# Mutating a nanobody against cytidine deaminase

The target is cytidine deaminase from the Terrabacteria group.

Target sequence: MNGFEQLLAAARAAVAPRQLSETAACGTVGAAIETAGGDVFVGICVDTASSMGFCAEHSAAAAMLTAGQSEIMRIVAVDRHGAVLPPCGRCREFIIQLNAANADTLVMLDSDRSIPLRELLPFR

Starting nanobody, numbered sequentially: QVQLVETGGGLVQAGGSLRLSCATSGFTFSRKAMGWYRQAPGKERELVASINSYGYAFYADSVKGRFTISRDNAKNTISLEMNSLKPDDTAVYYCNIIAYSRRYYDNWGQGTQVTVSS

A model of the two together, with the target as the first chain:
Amino acid sequence: MNGFEQLLAAARAAVAPRQLSETAACGTVGAAIETAGGDVFVGICVDTASSMGFCAEHSAAAAMLTAGQSEIMRIVAVDRHGAVLPPCGRCREFIIQLNAANADTLVMLDSDRSIPLRELLPFR
Amino acid sequence: QVQLVETGGGLVQAGGSLRLSCATSGFTFSRKAMGWYRQAPGKERELVASINSYGYAFYADSVKGRFTISRDNAKNTISLEMNSLKPDDTAVYYCNIIAYSRRYYDNWGQGTQVTVSS
């Protein structure tokens, strides 16, 4: 068992919507990254007043970077119901800047489709 | 060393119910997401239900509404309540940790056979 099935399970395992304070919440989106080395990192979104939060993909990538890795094979994010969410444009740009090889990162769009990250970037 | 022991399988008629249990040891259970998998003959193992450390559960479409996963952190166990069983649910059922750290976990128990007759 491999590919996106395990990564989906990891992203879903991270989902846990909860209030942190009157102005902050987290965990409505979970994300998982599989690196080229086969390691898996997960992250959750943080939402705050004044838009000081960040996406689940940023969280997962930060964990990966902390472990000394930057080349991503696969990435997926899911909402609070476990449904696949394609990354937003900011997350797409962020991921590709971490390593040039991440143009080839496979991004899950829905239960049956994935494409390389380069195909989700804005027109150049 | 991680140990996972599945019990509760058996032969049951279609429409019947079973409750599977998974006893675990060798890791910090309360901090891990757990899943039930199944493998029918000639098919790949598939995840049918998962429950994270916060108690949020997710189900494969094929079992949604019929199966319920639960966890008991005091006993380090997870359970799978299976209702309205169908012949297509016939498989060996396994529990395992949902790995979402630096490495995949690949330590499987013996599983428990569930056979649903029509």
């Amino acid at each position: 068992m491999n590919g996106f099935e395990q990564l989906l399970a990891a992203a879903r395992a991270a989902v846990a919507p909860r209030q942190l304070s009157e102005t902050a919440a987290c965990g409505t989106v979970g994300a998982a990254i599989e690196t080229a080395g086969g390691d898996v990192f997960v992250g959750i979104c943080v939402d705050t007043a004044s838009s000081m939060g960040f996406c689940a993909e940023h969280s997962a990538a930060a964990a990966m970077l902390t472990a000394g890795q930057s080349e991503i094979m696969r990435i997926v994010a899911v909402d609070r119901h476990g449904a696949v969410l394609p990354p937003c444009g900011r997350c797409r740009e962020f991921i590709i800047q971490l390593n040039a090889a991440n143009a080839d990162t496979l991004v899950m769009l829905d239960s049956d489709r994935s494409i390389p990250l380069r195909e989700l970037l804005p027109f150049r | 060393q991680v140990q996972l022991v599945e019990t509760g399988g058996g032969l049951v008629q279609a429409g019947g119910s079973l409750r599977l249990s998974c006893a675990t040891s060798g890791f910090t259970f309360s901090r891990k997401a757990m899943g039930w998998y199944r493998q029918a003959p000639g098919k790949e193992r598939e995840l049918v239900a998962s429950i994270n450390s916060y108690g949020y559960a997710f189900y494969a479409d094929s079992v949604k509404g019929r199966f319920t996963i639960s966890r008991d952190n005091a006993k380090n166990t997870i359970s799978l309540e299976m209702n309205s069983l169908k012949p297509d649910d016939t498989a060996v059922y396994y529990c395992n940790i949902i790995a979402y750290s630096r490495r995949y976990y690949d330590n499987w128990g013996q599983g428990t056979q569930v056979t649903v007759s029509s």

All structures and outcomes here are computed rather than measured, so real binding may differ.

## Step 1: M34L + F58Y

The nanobody's Met34, in CDR1, has no steady target contact. Its Phe58, in CDR2, rests against the target's Arg12, Val15, His81 and Gly82. The pair ranks higher and becomes the working design.

Tyr58 still packs on Arg12 and Gly82 and adds a hydrogen bond to Arg12, while Leu34 stays off the interface. The hydroxyl is a plausible source of the gain, though the mutations arrive together.

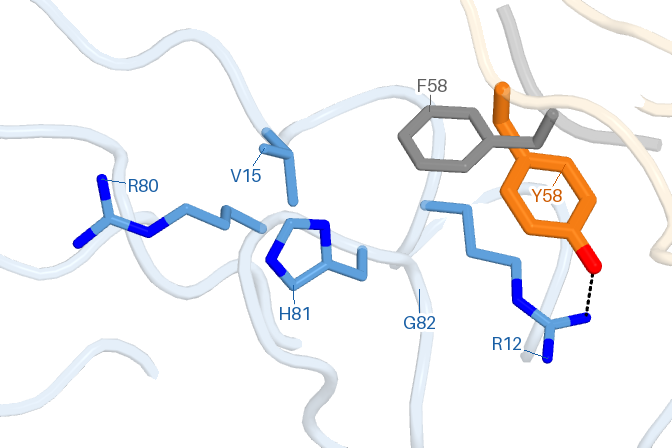
F58Y beside target Arg12, His81 and Gly82, with the old side chain gray, the new one orange and target residues blue. These views use one predicted model apiece and draw its polar contacts as dashes; the text counts only contacts that most of the models share.

## Step 2: Y58R + S101E

Tyr58 holds the target's Arg12, and Ser101 in CDR3 only grazes the target's Val40. This variant ranks far lower.

The model finds no reliable binding pose. Putting a positive charge beside Arg12 may be the trouble, but Glu101 could contribute.

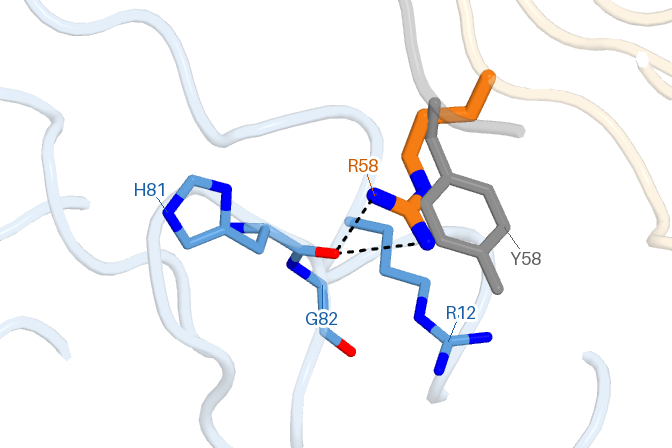
Y58R near target Arg12, His81 and Gly82.

## Step 3: Y54E + Y56F

In CDR2, Tyr54 lies on the target's Ala16 and Arg18. Tyr56 covers target residues Val15 to Pro17 and hydrogen-bonds to the Arg80 backbone. Changing both is predicted to be very damaging.

No convincing complex emerges. Losing one ring and the other's hydroxyl probably loosens the hold on this target loop.

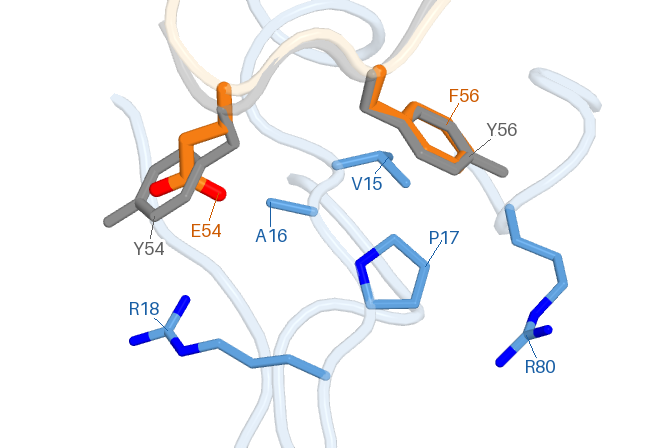
Y56F and Y54E with target Val15 to Arg18 and Arg80.

## Step 4: N52W + R102N

Asn52 in CDR2 hydrogen-bonds to the target backbone at Ala13 and Val15. Arg102 in CDR3 pairs backbone to backbone with the target's Val40 and leans on Phe41. The ranking drops steeply.

The pose becomes uncertain. Tryptophan is probably too bulky to replace a small amide so close to the target's main chain, and shortening Arg102 may also cost packing.

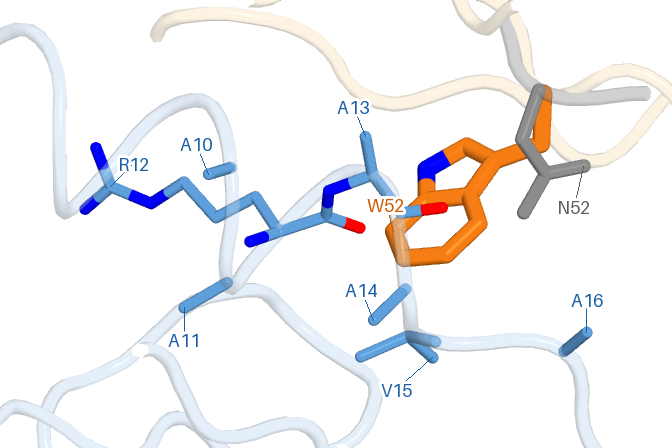
N52W, laid onto the earlier design's pose, beside target Ala13, Ala14 and Val15.

## Step 5: Y58E + I98R

Tyr58 sits against the target's Arg12 and Gly82, while Ile98 in CDR3 packs on Ala9, Ala10 and Ala13 of a target helix. The variant is predicted to bind far more weakly.

It cannot be placed with confidence. Glutamate could in principle pair with Arg12, but it lacks the ring, and the alanine patch offers Arg98 no counter-charge.

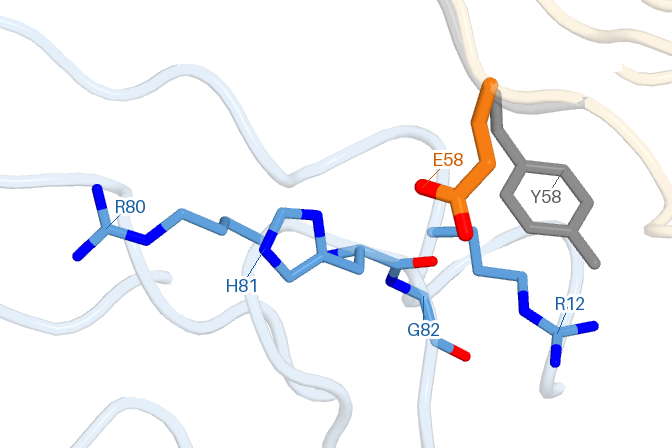
Y58E, laid onto the earlier design's pose, near target Arg12 and Gly82.

## Step 6: N52P + Y56R

Both Asn52 and Tyr56 hydrogen-bond to the target backbone, and Tyr56 also covers Val15 to Pro17. Replacing them ranks much lower.

No dependable pose remains. Proline cannot donate hydrogen bonds, and arginine is likely a poor cover for a nonpolar stretch.

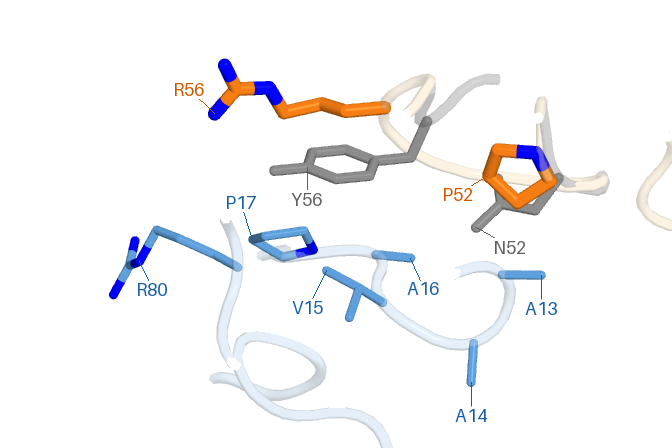
Y56R and N52P, laid onto the earlier design's pose, with target Ala13 to Pro17 and Arg80.

## Step 7: Y56D + Y58S

These two nanobody tyrosines span the target's Arg12, Val15 to Pro17, Arg80 and Gly82. Much weaker binding is predicted without them.

The model cannot settle on a complex, presumably because short polar side chains leave that surface uncovered.

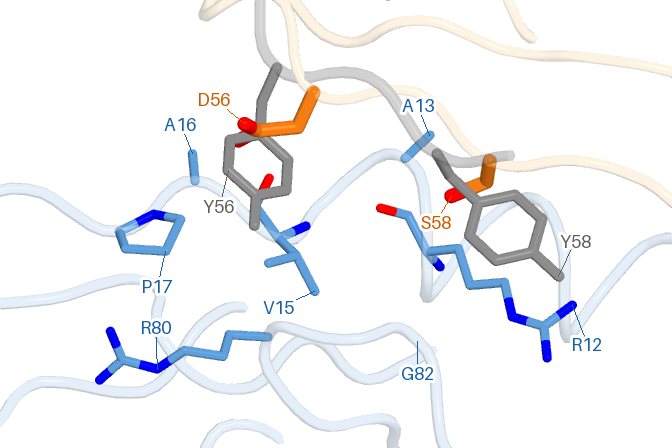
Y56D and Y58S near target Arg12, Val15, Pro17 and Gly82.

## Step 8: Y58F + R103D

Position 58 returns to phenylalanine, giving up the hydroxyl that bonds to the target's Arg12. Arg103 in CDR3 only brushes the target's Val40. The variant ranks lower.

The pose shifts. Phe58 regains its original contacts, Tyr56 trades its bond to the target's Arg80 backbone for one to Pro17, and Asp103 touches nothing steadily. This fits a useful hydroxyl at 58, although an acid near the target's Asp39 could also hurt.

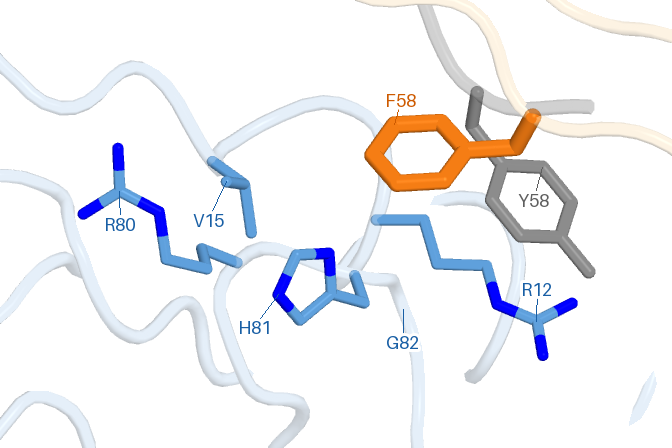
Y58F with target Arg12, Val15, His81 and Gly82.

## Step 9: N52F + S101H

Asn52 bonds to the target backbone at Ala13 and Val15, whereas Ser101 scarcely reaches Val40. The pair is predicted to be severely damaging.

There is no trustworthy pose to inspect. Position 52 is the likelier cause, since phenylalanine adds bulk and has no polar group to keep those bonds.

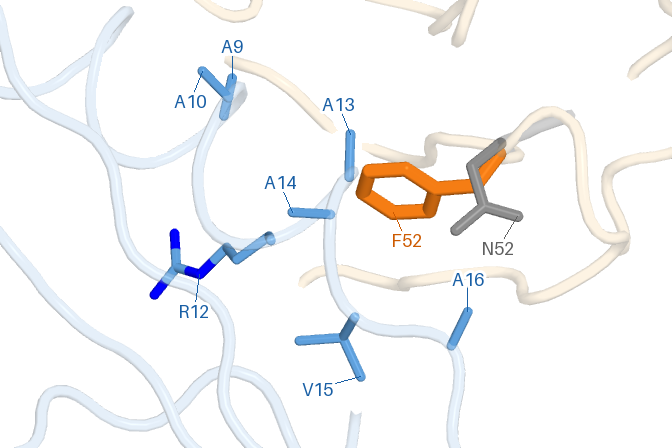
N52F, laid onto the earlier design's pose, against target Ala13 to Ala16.

## Step 10: Y56F + Y58Q

Tyr56 bonds to the target's Arg80 backbone, and Tyr58 both packs on and bonds to Arg12. The result falls far below the working design.

Its placement is unreliable. Glutamine can hydrogen-bond but is not aromatic, and phenylalanine is the reverse, so these sites may need both features.

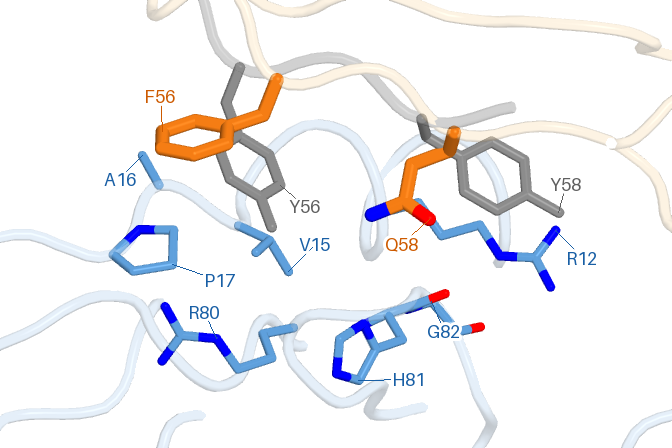
Y56F and Y58Q among target Arg12, Pro17, Arg80 and Gly82.

## Step 11: A99S + Y104H

In CDR3, Ala99 lightly touches the target's Ala10 and Val40. Tyr104 packs on the target's Gln6, Leu7 and Val40 and hydrogen-bonds to Glu34. The mutations are predicted to be tolerated, ranking about the same, and are not kept.

His104 has no steady contact, while the Ser99 backbone bonds to Gln6. That bond may offset the loss, or Tyr104 may matter less here than its contacts suggest.

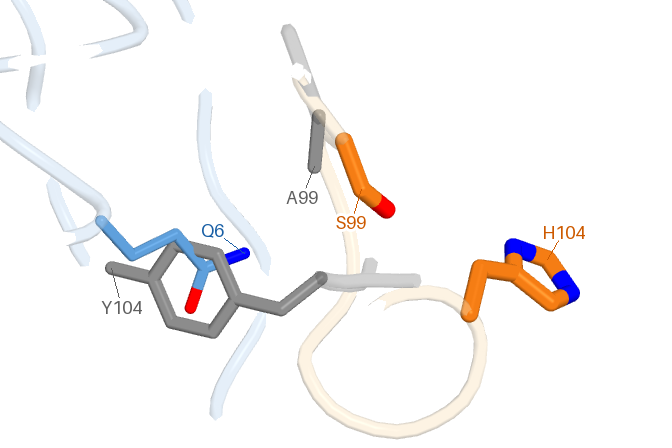
Y104H and A99S near target Gln6, with the old binder laid onto the new pose.

## Step 12: T28E + Y100L

Thr28 in CDR1 makes no steady target contact, and Tyr100 in CDR3 packs on the target's Val42. This pair is predicted to bind more tightly, and both mutations join the working design.

Leu100 reaches the target's Ala10 and Ala13 as well as Val42, while Glu28 stays clear. The nanobody's Arg103 gains a salt bridge with the target's Asp39 and a hydrogen bond to the Gly37 backbone. A smaller nonpolar side chain may let CDR3 sit better, although Glu28 is not tested separately.

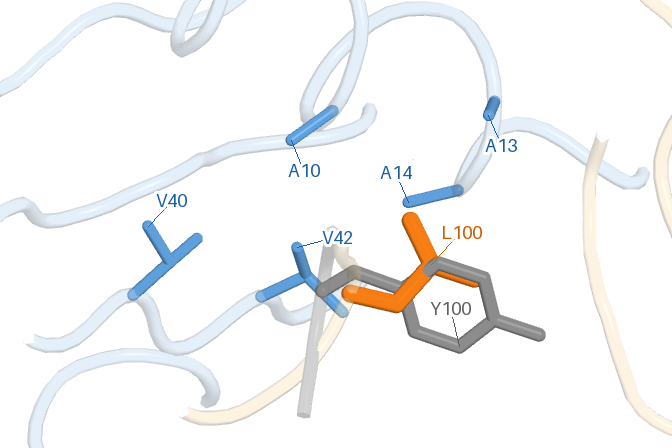
Y100L with target Ala10, Ala13, Val40 and Val42.

## Step 13: S53I + A99V

Ser53 in CDR2 has no lasting target contact, and Ala99 just skims the target's Ala10 and Val40. The change is predicted to be advantageous and is carried forward.

Neither new side chain adds a contact. Elsewhere, Asn52 now packs on the target's Ala13, Arg103 packs on Gly38 and Asp106 hydrogen-bonds to Gln6, while Leu100 loses its packing. The branched residues may adjust the loops, but their own contacts do not explain the gain.

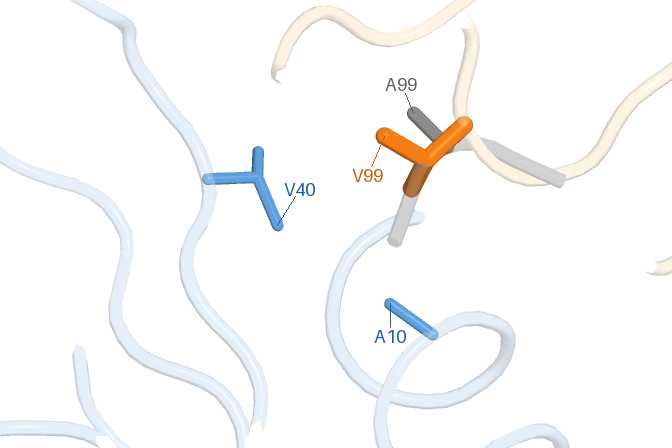
A99V beside target Ala10 and Val40.

## Step 14: S30E + L100Y

Neither Ser30 in CDR1 nor Leu100 steadily touches the target in the working design. Even so, the variant ranks far lower.

Glu30 makes no contact. Tyr100 packs on the target's Ala10 and Val40 and pairs with the Val40 backbone, a bond that Arg102 loses. Ile98 also leaves Ala10, and Asn52 stops packing on Ala13. Tyrosine was accommodated in earlier designs, so it may disturb CDR3 only in this setting, or Glu30 may share the blame.

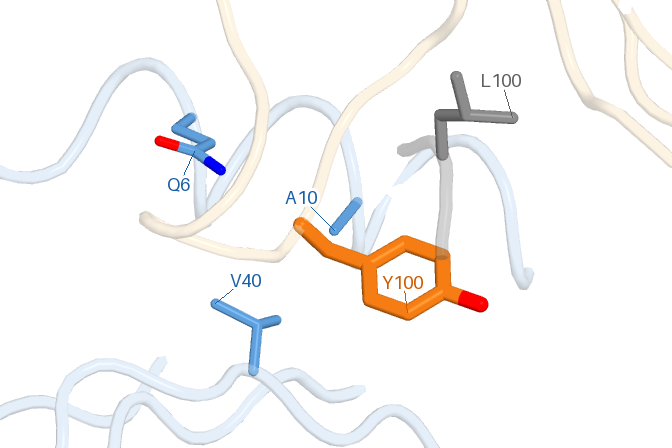
L100Y near target Gln6, Ala10 and Val40, with the old binder laid onto the new pose.

## Step 15: Y54D + Y56F

Tyr54 packs on the target's Ala16 and Arg18 and now hydrogen-bonds to Arg18 too. Tyr56 still covers Val15 to Pro17 and bonds to the Arg80 backbone. Predicted binding weakens.

Asp54 only grazes Ala16 and forms no salt bridge with Arg18. Phe56 keeps Val15 and Pro17 but loses Ala16 and the Arg80 bond. As in step 3, an acid seems unable to replace the ring at 54, though both tests include Y56F.

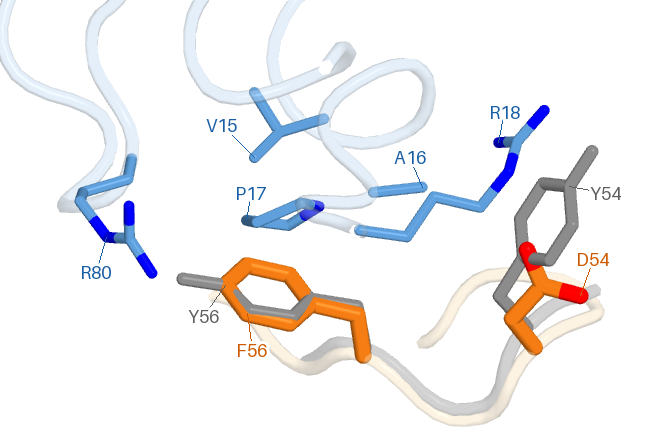
Y56F and Y54D with target Val15 to Arg18 and Arg80.

## Step 16: N52H + Y104T

Asn52 bonds to the target backbone at Ala13 and Val15. Tyr104 contacts the target's Gln6, Leu7, Glu34 and Val40. The variant ranks much lower.

His52 packs on Ala14 and Ala16 without making the backbone bonds, and Thr104 hardly reaches Gln6. The nanobody's Arg102 also lets go of Val40 and Phe41. Since losing Tyr104's contacts was tolerated in step 11, position 52 is the stronger suspect.

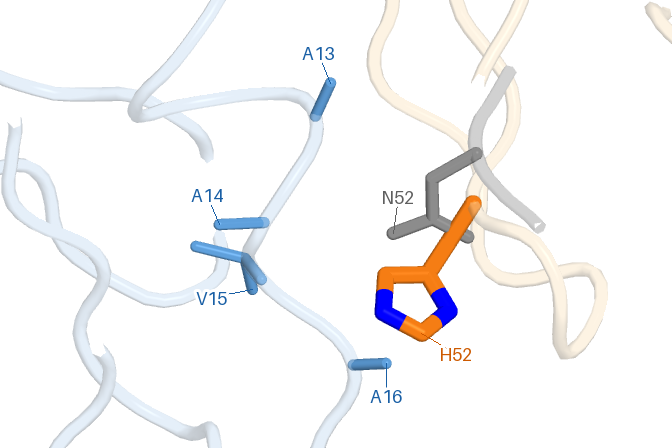
N52H beside target Ala13 to Ala16.

## The resulting design

The best design is the one from step 13, carrying T28E + M34L + S53I + F58Y + A99V + Y100L. It ranks far higher than the start, and its predicted interface is confident.

Final sequence: QVQLVETGGGLVQAGGSLRLSCATSGFEFSRKALGWYRQAPGKERELVASINIYGYAYYADSVKGRFTISRDNAKNTISLEMNSLKPDDTAVYYCNIIVLSRRYYDNWGQGTQVTVSS

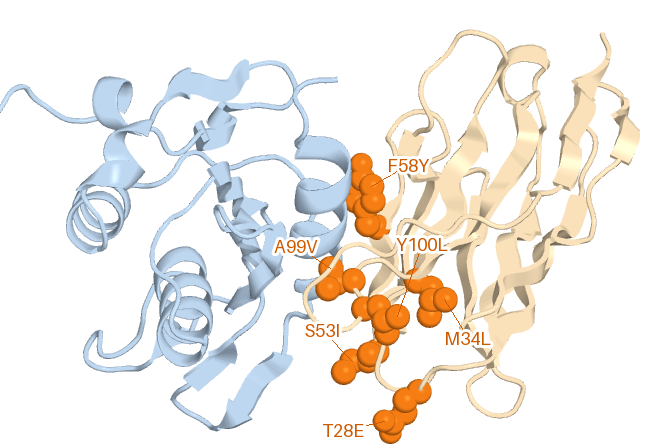
The final complex, with the target pale blue, the nanobody pale orange and side chains that differ from the start as orange spheres.

## What this target wants

The predictions favor a CDR2 with a small amide at 52, bonding to the target backbone at Ala13 and Val15, and tyrosines at 54, 56 and 58. These combine ring packing with hydrogen bonds to the target's Arg18, Arg80 backbone and Arg12, respectively.

In CDR3, they favor nonpolar Ile98 on the alanine-rich helix, with Val99 and Leu100 beside it. Arg102 pairs with the target strand at Val40, and Arg103 meets Asp39. Tyr104 makes broad contact but appears more negotiable.

The predictions argue against rings or proline at 52, charged or small polar replacements for the CDR2 tyrosines, and a charge on the alanine patch. Every step changes two residues, so these single-position preferences remain inferences.